The target was a phage integrase from Pseudomonadota, with this sequence: MALSYVKVRAAQPEIKVYKLADDEGMVLLVHPNGSKYWRLRYRFGGKEKILALGKYSEVSLADARARRDEARKLLAIWKVAPKYFPIMNS

The starting binder was this nanobody, numbered sequentially along its chain: EVQLVESGGGLVQPGRSLTLSCAASGFTFRKYHMGWYRQAPGKQRELVAAISKRVKMYADSVKGRFTISRDNAKNSIYLQMNSLRPEDTALYYCAAGSSRRLGYFEYWGQGTQVTVSS

Predicted complex (target, then binder):
């Protein structure tokens, strides 16, 4: 289920760290100290990995989604072995 | 005409640092994602680091030691390489790709040699 601006702003710290899910692998991590972090969960080489996308509120929900989309495009490049090698002739 | 020109390679001792630069021309730089590849003799090319507008990604083998950055005003990307090891020895290539061709870098430089040896 997608997050909303209201839900992100209203999220309160709890005794332990928790996560609120957005779409396409992005989560908002809410730390007990009140800090909120954007994370992208992804799989690479059979392993689950996490990419930091920034800290709320320096990075808004809309900005985080843009960074998620950028990251997903880079991951597509990363997952494909280079098929093209530079032609050494000028 | 698209050009990617790498510089900054050289011979350095293990543990030292080196900064690679790649100057780009012939395309709308700020709209392209960029990367650094390396190829050692007898080995396959590997993507070392990639950068989009706001996102950076690194190979596990260099994470924490290498930093990719971009300067849109200078149409350039950089690779700061710290704590260099002999296994970092390779020909390092700059590459550029648009968002229109997923899983593909369209343009490549000629490469700059980095040799890490005592």
């Amino acid at each position: 289920m997608a997050l909303s601006y209201v839900k992100v702003r209203a999220a309160q710290p709890e005794i332990k760290v928790y996560k609120l899910a957005d779409d396409e692998g992005m989560v908002l991590l809410v730390h007990p100290n009140g800090s909120k972090y954007w994370r992208l969960r992804y799989r690479f080489g059979g392993k689950e990995k996490i990419l930091a996308l920034g800290k709320y509120s320096e990075v808004s929900l809309a900005d985080a989604r843009a960074r998620r989309d950028e990251a997903r495009k880079l991951l597509a490049i990363w997952k494909v072995a280079p098929k093209y090698f530079p032609i050494m002739n000028s | 005409e698209v050009q990617l020109v790498e510089s900054g390679g050289g011979l350095v001792q293990p543990g030292r640092s080196l900064t690679l630069s790649c100057a780009a021309s012939g395309f709308t730089f700020r709209k392209y994602h960029m990367g650094w590849y390396r190829q050692a003799p007898g080995k396959q090319r590997e993507l070392v680091a990639a950068i989009s507008k706001r996102v950076k990604m690194y190979a596990d083998s260099v994470k924490g030691r290498f930093t990719i950055s971009r300067d849109n005003a200078k149409n350039s990307i950089y690779l700061q390489m710290n704590s260099l090891r002999p296994e970092d020895t390779a020909l390092y290539y700059c590459a550029a790709g648009s968002s229109r061709r997923l899983g593909y870098f369209e343009y490549w430089g000629q490469g700059t040699q980095v040799t890490v040896s005592s």

Nothing here was measured; every structure and outcome is a computed prediction.

The first mutant combined I51W, V55T and M57Y in CDR2. Ile51 had only grazed target Leu74, whereas Val55 sat against the target's helical Arg67, Glu70, Ala71 and Leu74, and Met57 against its Tyr42, Leu74, Leu75 and Trp78. Honestly, the prediction looked like a large step backward. No reliable pose emerged, so I can only suspect that the added bulk or polarity spoiled a close, largely hydrophobic fit.

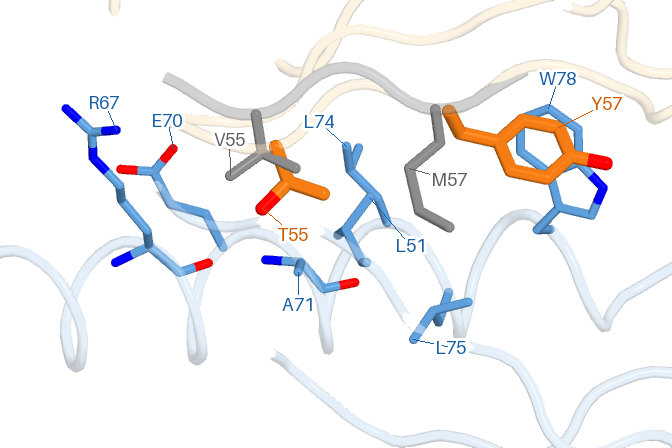
M57Y and V55T are overlaid on the earlier pose near target Ala71, Leu74 and Trp78, with old side chains gray, new ones orange and target residues blue. The close-ups each come from a single predicted structure, whose polar contacts are dashed; the text goes by what most predictions agree on, which may be fewer bonds.

Next came A50T in CDR2 and S99D in CDR3. Ala50 had rested on target Leu74 and Trp78, and Ser99 had brushed target Lys73. The predicted effect on affinity was beneficial, and this mutant became the baseline. Thr50 kept the packing and added a hydrogen bond to target Trp78, while Asp99 formed a salt bridge with target Lys73. Binder Leu47 also reached target Ala81. Either new polar interaction could have supplied the gain.

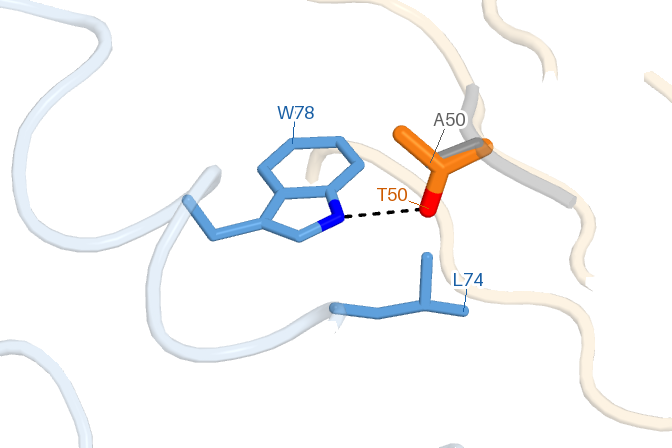
A50T is shown beside target Leu74 and Trp78.

V55D and Y58L changed the CDR2 valine lying along the target helix and a tyrosine that only skimmed target Trp78. Modelled engagement of the target waned sharply, and no dependable pose was found. Burying a carboxylate between target Ala71 and Leu74, close to the acidic Glu70, would probably be costly, although Y58L could have contributed.

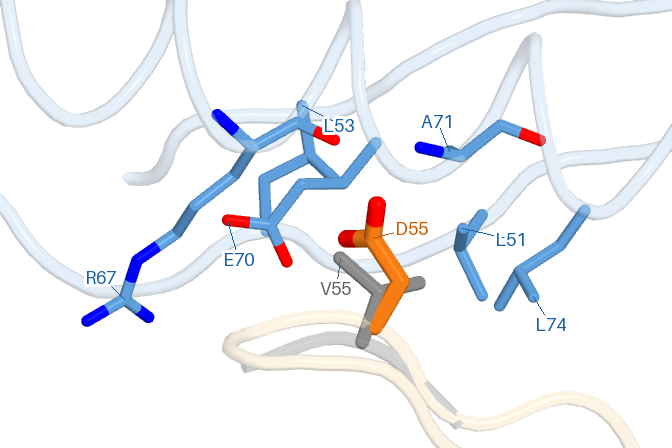
V55D is overlaid on the earlier pose among target Arg67, Glu70, Ala71 and Leu74.

With T50V and Y58W, the residues replaced were Thr50, hydrogen-bonded to target Trp78, and Tyr58, at the fringe of that same tryptophan. This binder was predicted to underperform the baseline. Val50 still packed against target Leu74 and Trp78 but had no hydrogen bond, and Trp58 stayed peripheral. Since valine has nearly the shape of threonine, the missing hydroxyl seemed the likelier cause.

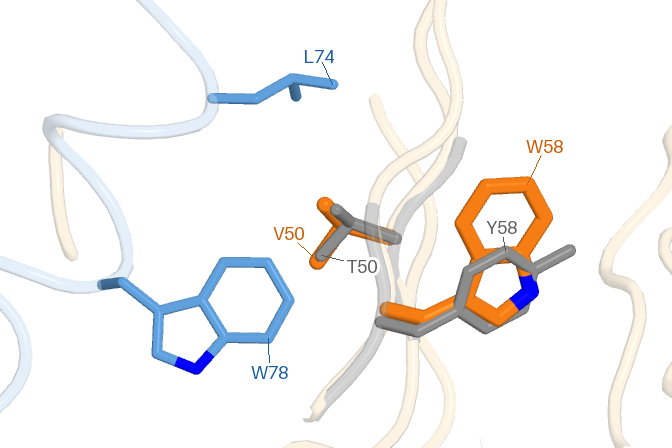
T50V and Y58W appear with target Leu74 and Trp78.

Y58D on its own put an acid in place of the tyrosine that skimmed target Trp78. Given this mutation, the binder was expected to bind about as well as before, and the baseline stood. Asp58 was just as marginal a contact. That tolerance suggested that the earlier losses involving binder position 58 owed more to the accompanying mutations at 55 and 50.

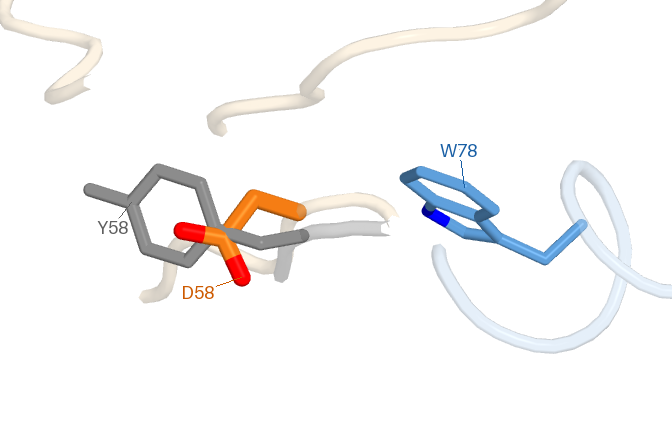
Y58D is shown next to target Trp78.

T50A was then paired with R54V in CDR2. Thr50 had held target Leu74 and Trp78. Arg54 had formed salt bridges with target Asp63 and Glu70 and a backbone hydrogen bond to the latter, while lying against the like-charged target Arg67. Here was a binder that fell short of the baseline in predicted binding. Ala50 retained only its packing on target Trp78; Val54 lost the salt bridges but kept the backbone bond and the contact with target Arg67. Either set of losses might have been responsible.

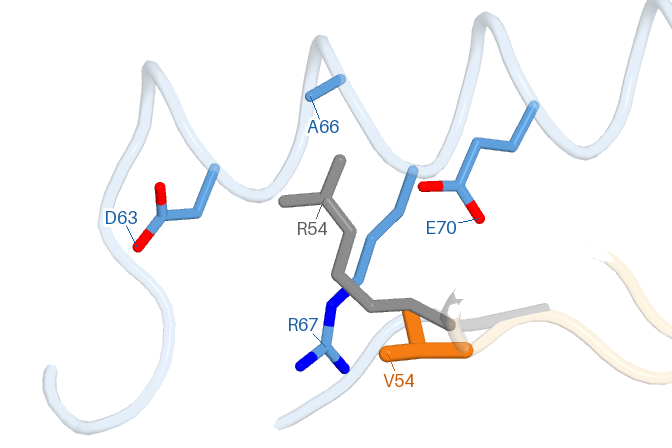
R54V is shown with target Asp63, Ala66, Arg67 and Glu70.

R54V alone removed the same arginine from target Asp63, Arg67 and Glu70, leaving binder Thr50 in place. Frankly, the prediction looked like a wash, and the mutation was not kept. Val54 simply leaned on target Arg67. Perhaps relief from charge repulsion offset the lost salt bridges. The comparison also pointed to T50A as the source of the preceding loss.

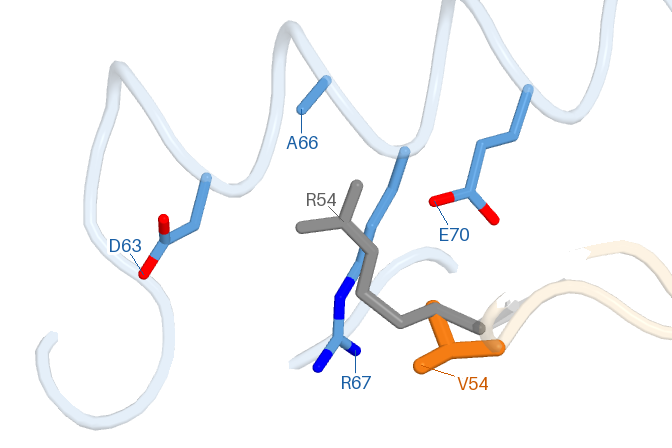
The single mutation R54V appears near target Asp63, Arg67 and Glu70.

S52N and A59F enlarged two small CDR2 residues. Ser52 had hydrogen-bonded to target Glu70 and nestled against it and Leu74, while Ala59 touched target Trp78. The computed effect on affinity was detrimental. Asn52 bonded to the backbone of target Glu70 instead, and Phe59 still met target Trp78. Elsewhere, binder His33 lost target Leu74 and binder Met57 lost target Tyr42, but both had also happened harmlessly with Y58D. Crowding was plausible, though the contacts gave no clear explanation.

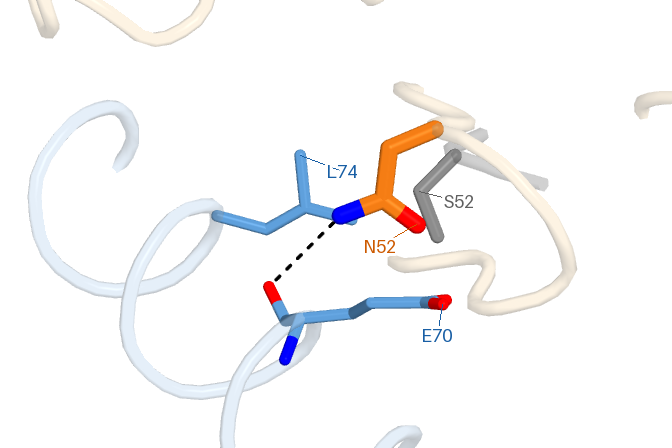
S52N is shown beside target Glu70 and Leu74.

S52N, R54N and V55Y together altered three CDR2 residues that all contacted target Glu70, with Val55 also covering target Arg67, Ala71 and Leu74. Predicted engagement of the target weakened. Asn52 hydrogen-bonded to target Glu70, which Asn54 now hardly reached, and Tyr55 extended to target Leu51 and Leu53. The pose shifted, and binder positions 33, 50 and 55 all lost their packing on target Leu74. My reading was that the tyrosine found room only by displacing the binder, although its effect was not isolated.

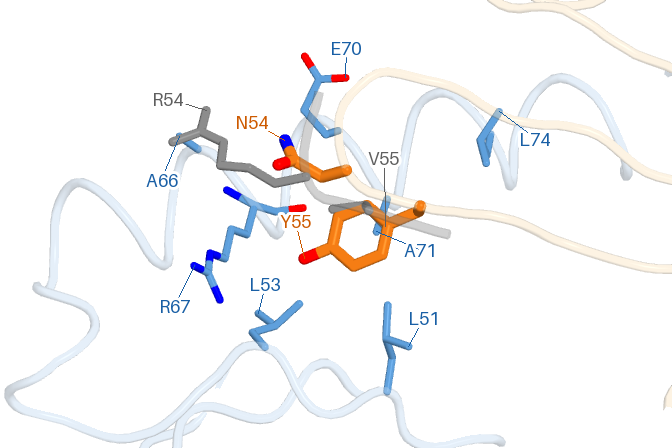
V55Y and R54N appear among target Leu51, Leu53, Arg67, Glu70 and Leu74.

D99T replaced the CDR3 aspartate that paired with target Lys73. The mutant was predicted to match the baseline, which was retained. Thr99 made only glancing contact with the lysine, so the salt bridge appeared dispensable, as solvent-exposed ion pairs often are. That left A50T as the probable source of the earlier gain.

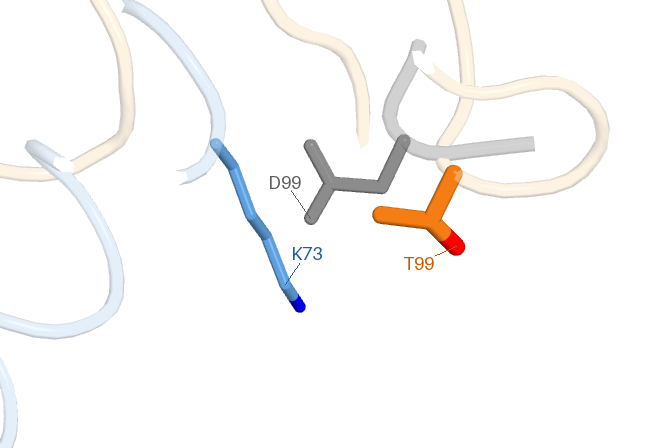
D99T is shown with target Lys73.

S52A with R54V took away the serine hydroxyl bonded to target Glu70 and the arginine bridging to target Asp63 and Glu70. So changed, the binder was expected to bind much as the baseline did, and it was not carried forward. Ala52 still fitted against target Glu70 and Leu74, and the backbones of binder Lys53 and Val54 hydrogen-bonded to that glutamate. Small size thus seemed to matter more than a hydroxyl at position 52, consistent with both Asn52 mutants having fared worse.

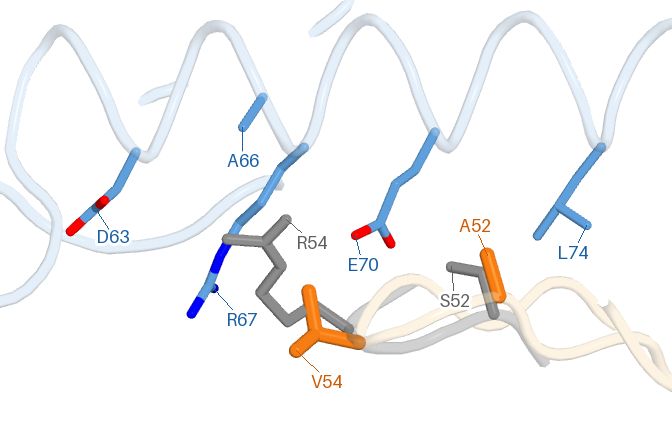
R54V and S52A appear with target Asp63, Arg67, Glu70 and Leu74.

M57L exchanged the CDR2 methionine that spanned target Tyr42, Leu74, Leu75 and Trp78. This gave a binder level with the baseline in modelled binding, and Met57 stayed. Leu57 kept the contacts on the helix and traded target Tyr42 for Leu51. The patch apparently accepted either medium-sized hydrophobic side chain.

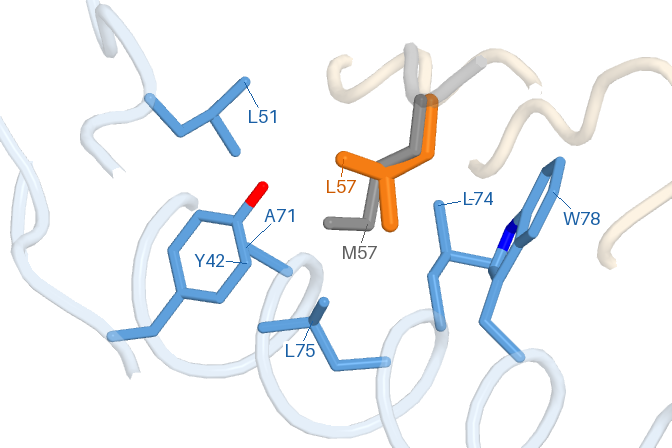
M57L is shown among target Tyr42, Leu51, Leu74, Leu75 and Trp78.

L102I moved the branch point of a CDR3 leucine that lay against target Lys73. In truth, the computed result looked like a draw, and the baseline was unchanged. Ile102 left the lysine and only brushed target Ala76, which implied that the original contact had been worth little.

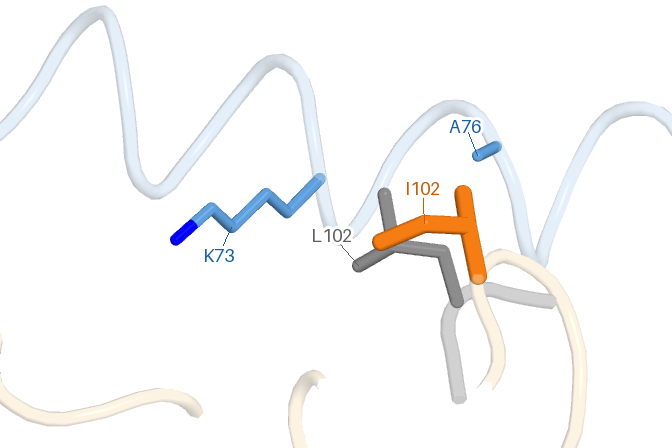
L102I appears near target Lys73 and Ala76.

T50M and V55H replaced the threonine bonded to target Trp78 and the valine seated by target Ala71, both of which also touched target Leu74. The predicted effect on affinity was severely detrimental. There was no trustworthy pose from which to read contacts. Both side chains had grown where CDR2 lay close to the helix, so steric clash seemed likely, but I could not divide the blame.

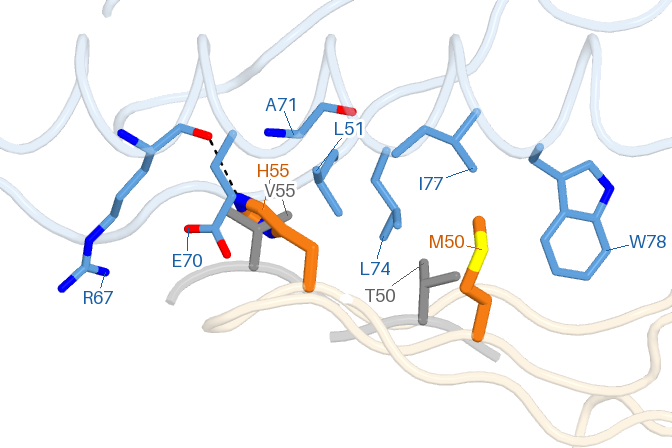
V55H and T50M are overlaid on the earlier pose near target Ala71, Leu74 and Trp78.

G97F placed an aromatic ring on a CDR3 glycine that had made no consistent contact with the target. Modelled engagement intensified, and the mutant became the baseline. Phe97 packed against target Leu74 and Ile77, while binder His33 gave up its contact with that isoleucine. Binder Leu47 gained target Ile77, and binder Phe105 gained target Phe85. The ring probably filled a vacant space over the helix's hydrophobic face, and losing a glycine may also have steadied the loop.

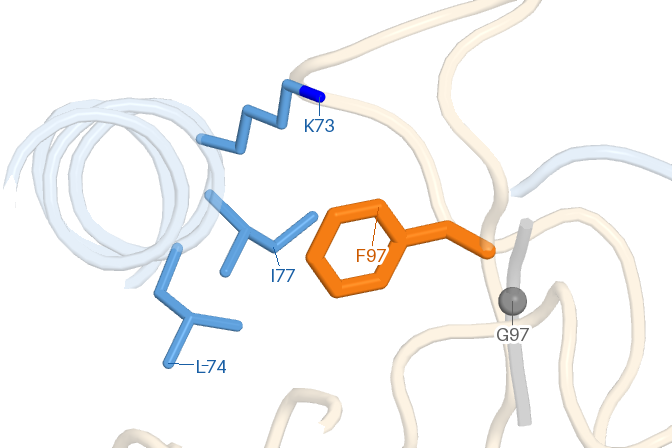
G97F is shown with target Lys73, Leu74 and Ile77.

R54V, D99S and L102P were made on that background. Arg54 had been salt-bridged to target Glu70 beside target Arg67, and both Asp99 and Leu102 had contacted target Lys73. This binder was predicted to outbind the baseline, and all three mutations were kept. Val54 rested on target Arg67, Ser99 had no stable partner, and Pro102 just grazed target Ala76 and Val80. Binder His33 regained target Ile77, and binder Arg45 gained a hydrogen bond to the backbone of target Pro86. The mutated residues mostly lost contacts, so those hardly explained the gain. Less charge repulsion or a stiffer CDR3 may have helped, but R54V alone had earlier been neutral, and no single mutation could be credited.

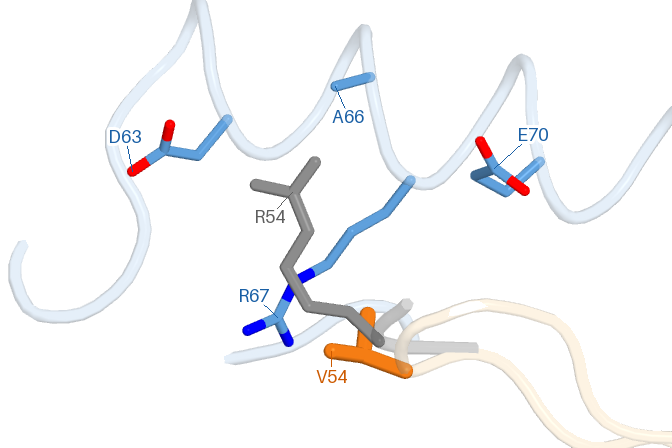
R54V is shown beside target Asp63, Ala66, Arg67 and Glu70.

That mutant was the best overall, with a confidently modelled interface and far better predicted binding than the start. It carried A50T, R54V, G97F and L102P, with position 99 back at serine: EVQLVESGGGLVQPGRSLTLSCAASGFTFRKYHMGWYRQAPGKQRELVATISKVVKMYADSVKGRFTISRDNAKNSIYLQMNSLRPEDTALYYCAAFSSRRPGYFEYWGQGTQVTVSS

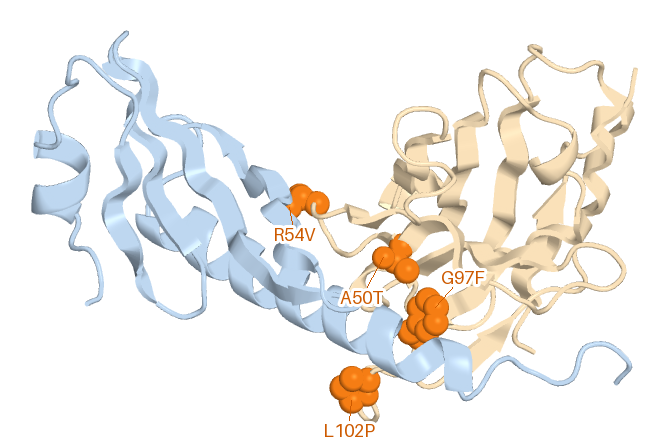
The whole final complex is shown with the target pale blue, the binder pale orange and the side chains that differ from the start as orange spheres.

The predictions favored a binder that covered the target's hydrophobic helical face at Ala71, Leu74, Leu75, Ile77 and Trp78. On the binder, that meant threonine at 50 to hydrogen-bond with the tryptophan, phenylalanine at 97 to cover the isoleucine, methionine or leucine at 57, and a small residue at 52. Valine at 55 looked worth keeping, since every mutant that replaced it fared worse, though always alongside other mutations. Binder Tyr37, Arg45, Leu47, Tyr104, Phe105 and Trp108 held the target loop from Tyr84 to Pro86, and binder Asp60 paired with target Lys49, but none of these was varied.

Salt bridges from binder positions 54 and 99 appeared optional, and positions 58 and 102 tolerated change. The combinations to avoid were those that dropped the hydroxyl at 50, brought polarity or charge to 55, or added bulk where CDR2 met the helix. Above all, the predictions favored a compact CDR2 against that helix, with extra hydrophobic coverage supplied by CDR3.